The target is a RidA family protein from Parasphingopyxis: MHLERVHVSDDAERQLGFSQAVKVGETLWVSGAVSWDENLNPLHVGDMVGQMRQIYGALGELLKRFDRGMDAIVKETVFATDLDLALKNTEVRRDFFPDDKFPASTWVEVKRLAHPDLLLEVEIVAQL

The starting binder is a nanobody, numbered sequentially along its chain: EVQLVESGGGLVQAGGSLRLSCVASGITIGSHLMAWYRQPPGNERDWVATIWGELTVYADSVKGRFTVSRDNAKNTLYLQMNSLEPEDTATYYCWDNKNNIWGQGTLVTVSS

Modelled complex:
Amino acid sequence: MHLERVHVSDDAERQLGFSQAVKVGETLWVSGAVSWDENLNPLHVGDMVGQMRQIYGALGELLKRFDRGMDAIVKETVFATDLDLALKNTEVRRDFFPDDKFPASTWVEVKRLAHPDLLLEVEIVAQL
Amino acid sequence: EVQLVESGGGLVQAGGSLRLSCVASGITIGSHLMAWYRQPPGNERDWVATIWGELTVYADSVKGRFTVSRDNAKNTLYLQMNSLEPEDTATYYCWDNKNNIWGQGTLVTVSS
Repeated sequence: MHLERVHVSDDAERQLGFSQAVKVGETLWVSGAVSWDENLNPLHVGDMVGQMRQIYGALGELLKRFDRGMDAIVKETVFATDLDLALKNTEVRRDFFPDDKFPASTWVEVKRLAHPDLLLEVEIVAQL
Repeated sequence: EVQLVESGGGLVQAGGSLRLSCVASGITIGSHLMAWYRQPPGNERDWVATIWGELTVYADSVKGRFTVSRDNAKNTLYLQMNSLEPEDTATYYCWDNKNNIWGQGTLVTVSS
């Protein structure tokens, strides 16, 4: 089995016990992306659209490291603390998935995320 | 100007409890990723516990005995240490990830 761990913030990943992504063969398994800066402070607090753009932008930057775009995403799971608000703003995602090439997608409401200022978390599986 | 100051250390018998405090000044700790570390005499600094927002994570050696928490109104990080063992003897440091700042430490000595 060919397995490679991929890191973005080495200190935080080590402290919290996770890898940002794991590549197994040509499949990339990515930890949930949330709206935070390089020091893991939440960004766009109270701003669902801003958090969406931060998250999908960061996922795009990660995929670029493998010479792939957002169309490499085959599955996403979206966790929201206010699902009605998240669903009202799904149009934002068209800026990241051109030609309506959306992945398989699951959307659920959760009681909370790891930090109270996080409104949205998106985990993906990509085919490289 | 930015400081973390630990307190609450001291001498305690095995099985006892202590509560450490880490008071921040010059910054608001808010929801920062923060951690407690300890340095046993003559050894390297070891990770103990991390808090980030509401998330808490513990080293296996302290899980179930230690609890990290924070009080934003007092700008203070806490470490509640229960069921102390002689192996817990160390200087305890708090650390703020965002500013990469350490406190000066507070000594905990656990005697049998």

All structures and outcomes here are computed predictions, not measurements.

Problem: Is the binder edit W52->M harmful or helpful?

Solution: Harmful, the prediction says. In the parent, meaning the best design so far, W52 rests against target L16, W36 and L40 and hydrogen-bonds to the L40 backbone. Methionine gives no reliable pose, plausibly because it lacks both the broad ring and its hydrogen-bond donor.

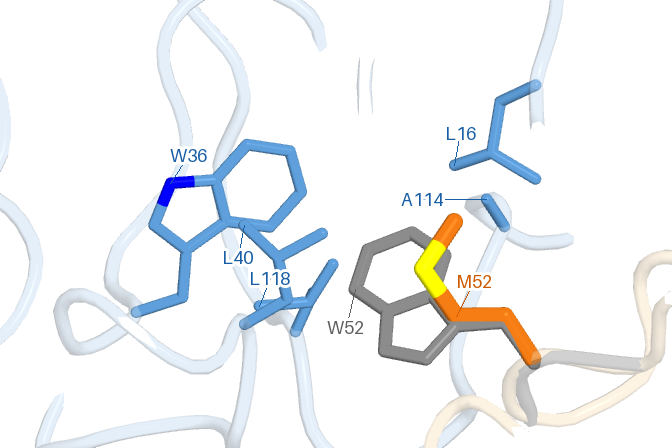
W52->M laid onto the parent's pose, with the old side chain gray, the new one orange, and target residues including L16, W36 and L40 blue. Dashes in these pictures mark polar contacts in a single prediction; the text follows the consensus of the predictions, so the two can differ.

Problem: Does V57->K make this a weaker binder?

Solution: Yes, it is predicted to be weaker. Binder V57 only grazes target Q15 and L16, and the variant cannot be placed with confidence. A long, charged side chain may fit poorly there.

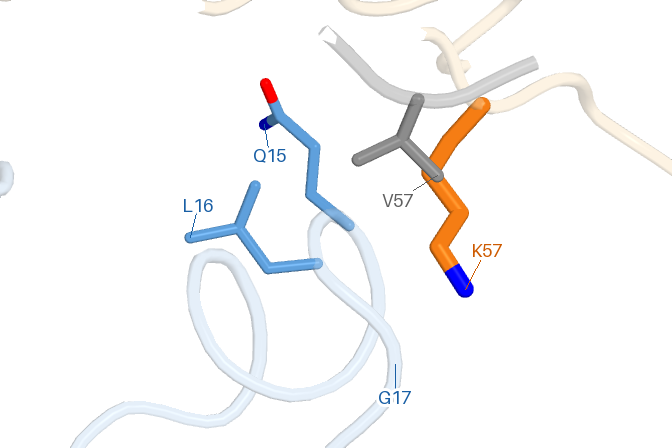
V57->K beside target Q15, L16 and G17.

Problem: Should I worry about what S31->L does to binding?

Solution: No, predicted binding is about the same, so the parent stays. Leucine gives up serine's hydrogen bond to target H115 but lies against both H115 and P116, perhaps an even trade.

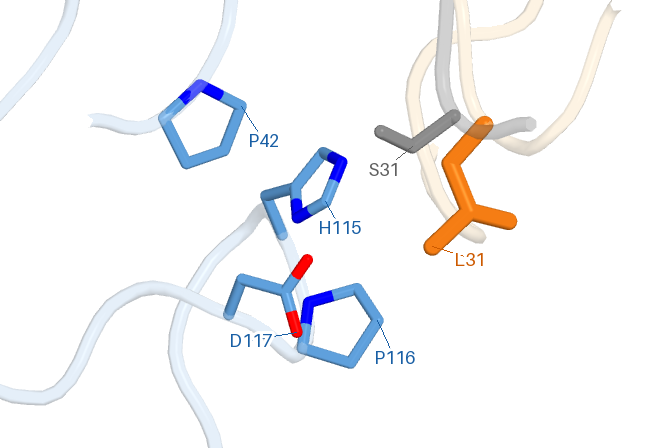
S31->L near target H115 and P116.

Problem: Would a variant with S31->A, E54->R and K98->A bind less well than the parent?

Solution: Yes, less well as modelled, and its pose is uncertain. In the parent, S31 hydrogen-bonds to target H115, E54 forms a salt bridge with target R112, and K98 touches target N41. The new arginine might repel R112, but this round cannot separate the edits.

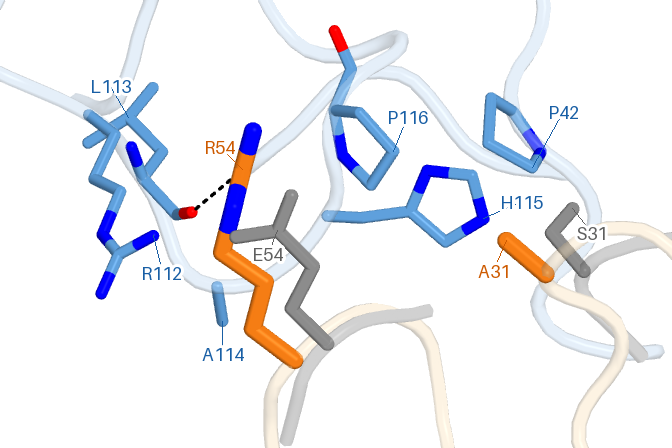
E54->R and S31->A with target R112, H115 and P116.

Problem: Does E54->A alone hurt or help?

Solution: It is predicted to hurt, leaving no dependable pose. Alanine is probably too short to replace glutamate's contacts with target R112 and P116.

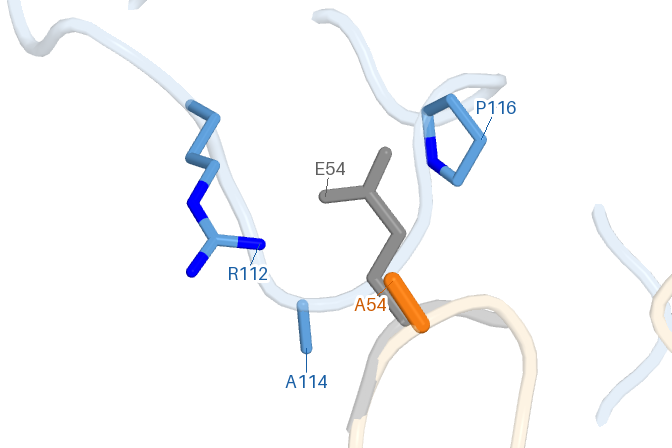
E54->A laid onto the parent's pose, by target R112, A114 and P116.

Problem: Can you tell me whether S31->D weakens binding?

Solution: It does in the prediction, and the binder's placement becomes unclear. Leucine gave up the hydrogen bond to target H115 without a net cost, so the likelier trouble is aspartate's negative charge.

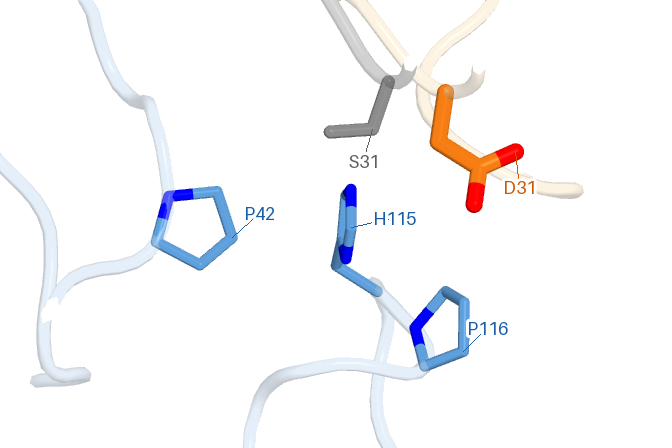
S31->D next to target P42, H115 and P116.

Problem: Is W52->F any cause for concern?

Solution: Yes, binding is predicted to worsen, with no convincing pose. Phenylalanine is aromatic, but it cannot hydrogen-bond to the backbone of target L40 and probably covers less of L16 and W36.

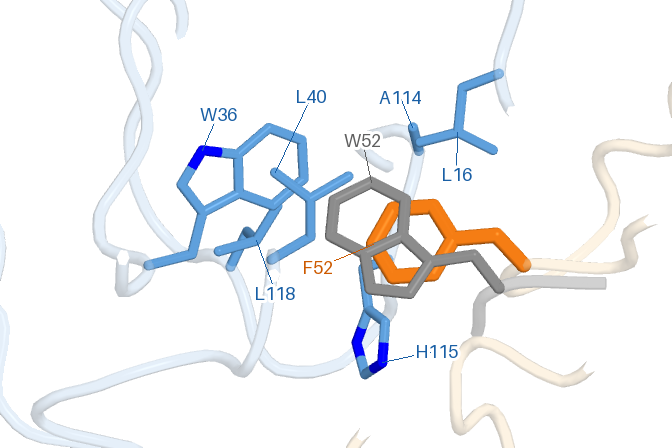
W52->F among target L16, W36 and L40.

Problem: Would the A35->Q variant bind less well than the parent?

Solution: Yes, that is the expectation. Binder A35 sits just within reach of target Q15. Glutamine may crowd that spot, though there is no trustworthy pose to confirm it.

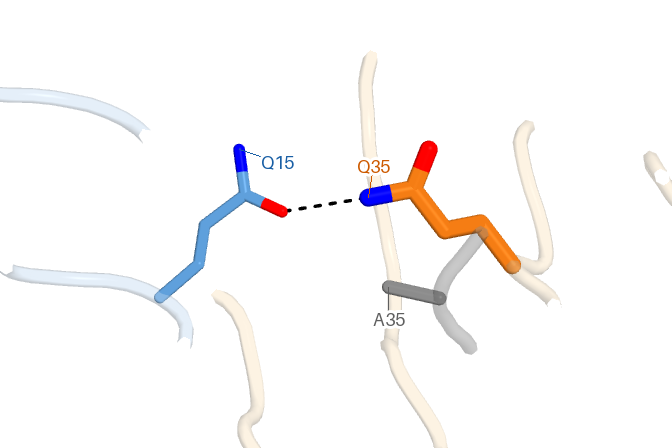
A35->Q beside target Q15.

Problem: Is E54->Y harmful or helpful?

Solution: Helpful, according to the prediction, and it joins the parent. The salt bridge is gone, but tyrosine lies along target R112, A114, H115 and P116, and its backbone hydrogen-bonds to that of A114. Broad contact seems to suit this loop better than a charge pair. Elsewhere, binder W52 picks up target L118, while binder S31 loses its packing against H115.

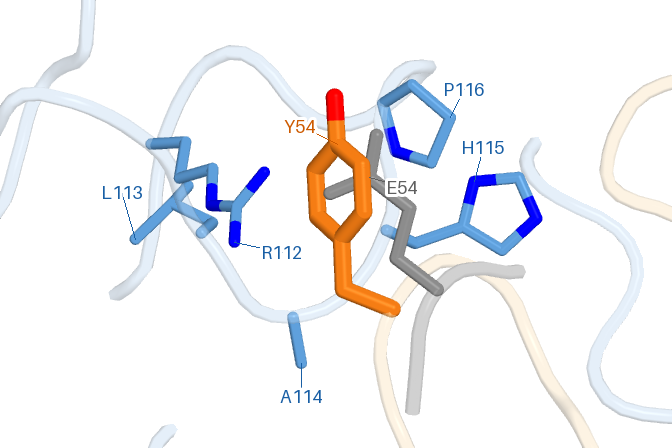
E54->Y with the target loop from R112 to P116.

Problem: Do S31->A, Y54->S and N97->D together make a weaker binder?

Solution: Yes, a far weaker one as computed, with an unresolved pose. Serine removes the ring covering the target loop, alanine changes a neighbour of target H115, and aspartate adds charge where binder N97 skims target N39 and N41. Losing tyrosine is a reasonable suspect, but it is not tested alone.

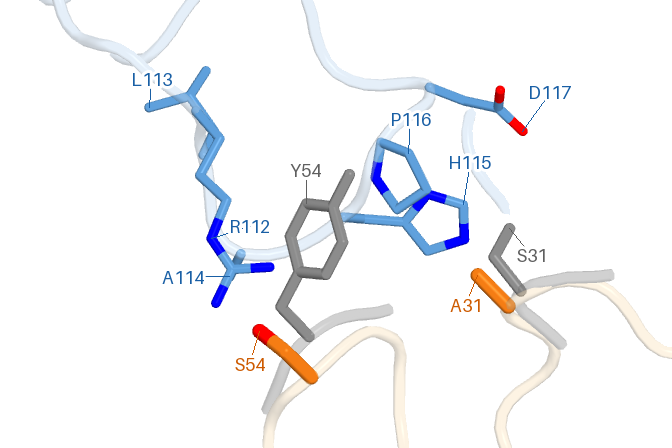
Y54->S and S31->A along target R112 to D117.

Problem: Should I be nervous about W52->L?

Solution: Yes, predicted binding falls sharply and no clear pose emerges. The parent's W52 now touches target L16, W36, L40, A114, H115 and L118. Like methionine and phenylalanine, leucine is smaller and has no side-chain donor for the L40 backbone, which may explain all three results.

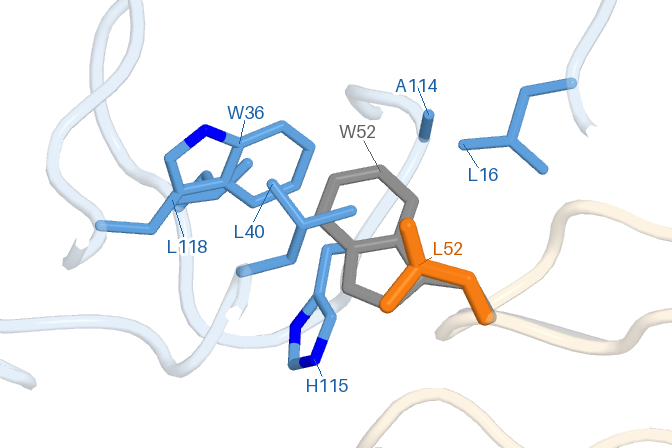
W52->L among target L16, W36, L40 and L118.

Problem: Would V57->N bind less well than the parent?

Solution: No, it is expected to bind better, and it is carried forward. Valine leans on target L16, whereas asparagine hydrogen-bonds to the backbone of target Q15. A short, neutral amide may fit where lysine did not. Binder S31 also regains its packing against target H115.

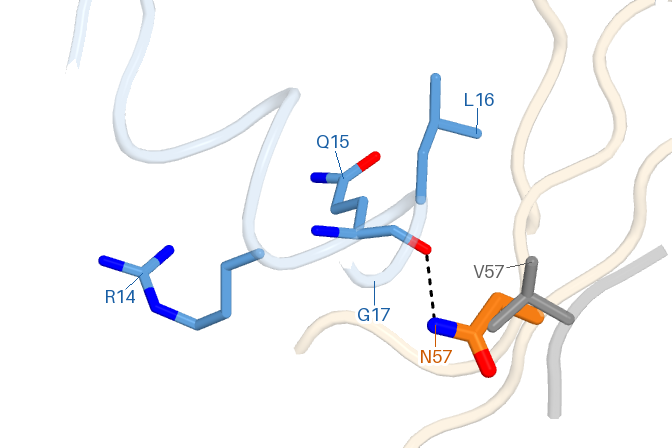
V57->N near target Q15 and L16.

Problem: Are G53->E, N97->F and K98->R harmful or helpful together?

Solution: Very harmful, the prediction suggests, with no credible placement. Binder G53 brushes target A114 to P116, while binder N97 and K98 sit by target N41. All three edits add bulk, so crowding is possible, but none can be singled out.

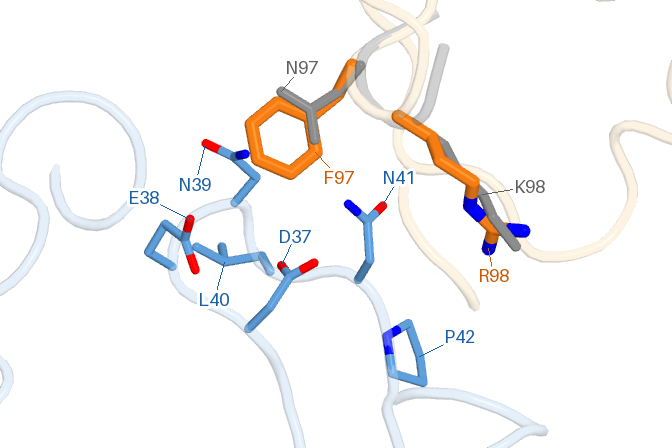
N97->F and K98->R laid onto the parent's pose, near target N39 and N41.

Problem: Does G53->H by itself weaken the binder?

Solution: Yes, modelled binding is much weaker and the pose is doubtful. Glycine's faint contacts with target A114, H115 and P116 do not explain so large a loss. There may be no room for a side chain, or the binder's loop may need glycine's flexibility.

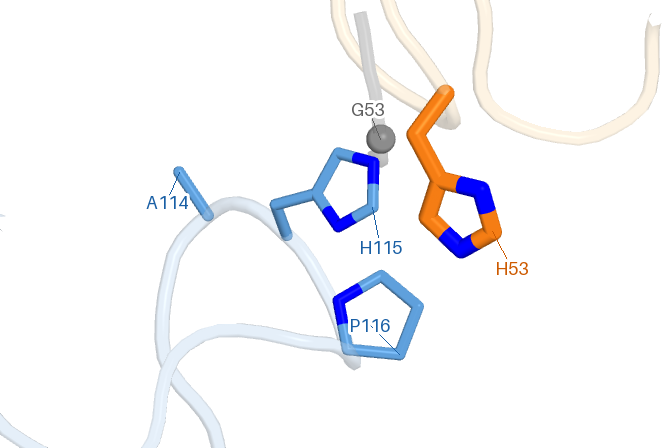
G53->H beside target A114, H115 and P116.

Problem: Should I worry about pairing S31->Q with T50->H?

Solution: Yes, binding is predicted to worsen greatly. Glutamine keeps serine's contacts with target H115 and P116. Histidine hydrogen-bonds to the backbone of target Q15, the residue threonine also bonded to. However, binder Y37 loses its hydrogen bond to Q15, binder W47 loses its packing there, and binder W52 loses target L118. Histidine may disturb the pocket around Q15, though neither edit is isolated.

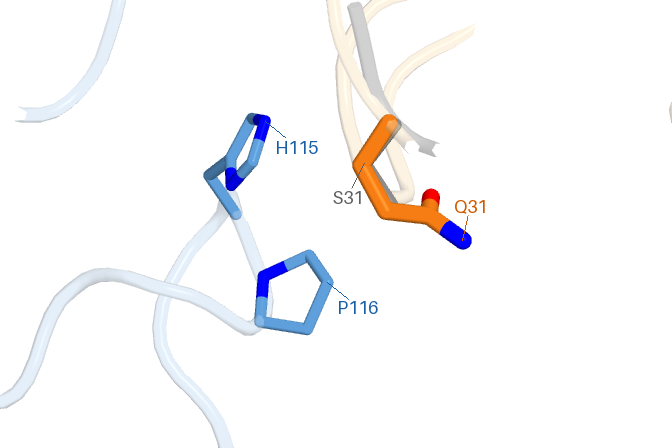
S31->Q with target H115 and P116.

Problem: Would a variant with S31->W, L55->W and N97->K bind less well than the parent?

Solution: No, it is predicted to bind better, and all three edits are kept. Binder W31 retains serine's contacts with target H115 and P116. Where leucine touched only target L16, W55 adds F18 and a hydrogen bond to the L16 backbone. Binder K97 turns a marginal position into a salt bridge with target D11 and contact with N39. Any of these edits could contribute.

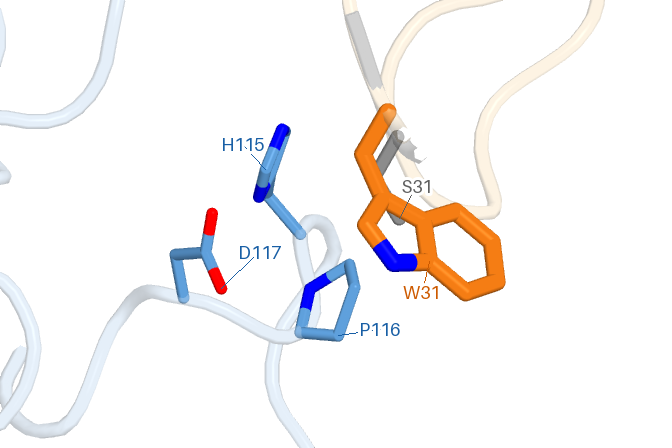
S31->W near target H115, P116 and D117.

Problem: Are L33->F and K97->R harmful or helpful?

Solution: Helpful as modelled, and both are kept. The parent's L33 touches target L40, while phenylalanine also reaches A12, Q15 and L16 on the target's helix. Arginine preserves lysine's salt bridge to target D11 and contact with N39. Fuller packing is a plausible reason, but the gain belongs to the pair.

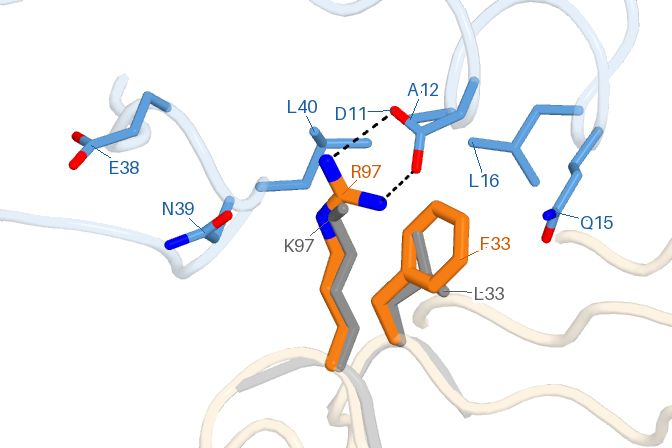
L33->F and K97->R with target D11, A12, Q15, L16, N39 and L40.

That round yields the best design overall, predicted to bind far better than the start and with a confidently modelled interface. It carries S31->W, L33->F, E54->Y, L55->W, V57->N and N97->R.

Its sequence is: EVQLVESGGGLVQAGGSLRLSCVASGITIGWHFMAWYRQPPGNERDWVATIWGYWTNYADSVKGRFTVSRDNAKNTLYLQMNSLEPEDTATYYCWDRKNNIWGQGTLVTVSS

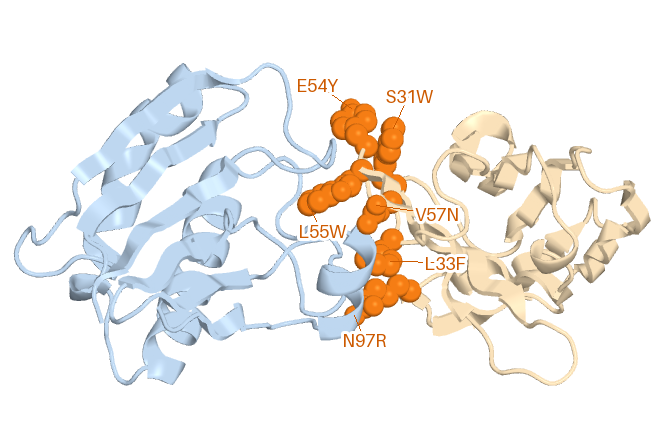
The final complex, with the target pale blue, the binder pale orange, and side chains that differ from the start as orange spheres.

Against this target, the predictions favor aromatic packing supported by hydrogen bonds to the target's backbone. The clearest cases are binder W52 against target L16, W36 and L40, binder Y54 along the target's R112 to P116 loop, and the short amide of binder N57 at the backbone of target Q15. They also favor rings at binder positions 33 and 55 and a positive side chain at 97 facing target D11, though these appear only in combined edits. Binder position 31 accepts bulky, uncharged leucine or tryptophan.

The predictions also favor keeping binder Y37, W47 and T50 hydrogen-bonded to target Q15, and keeping binder A35 and G53 small. On the binder, they argue against smaller replacements for W52, a very short side chain at 54, aspartate at 31 and lysine at 57.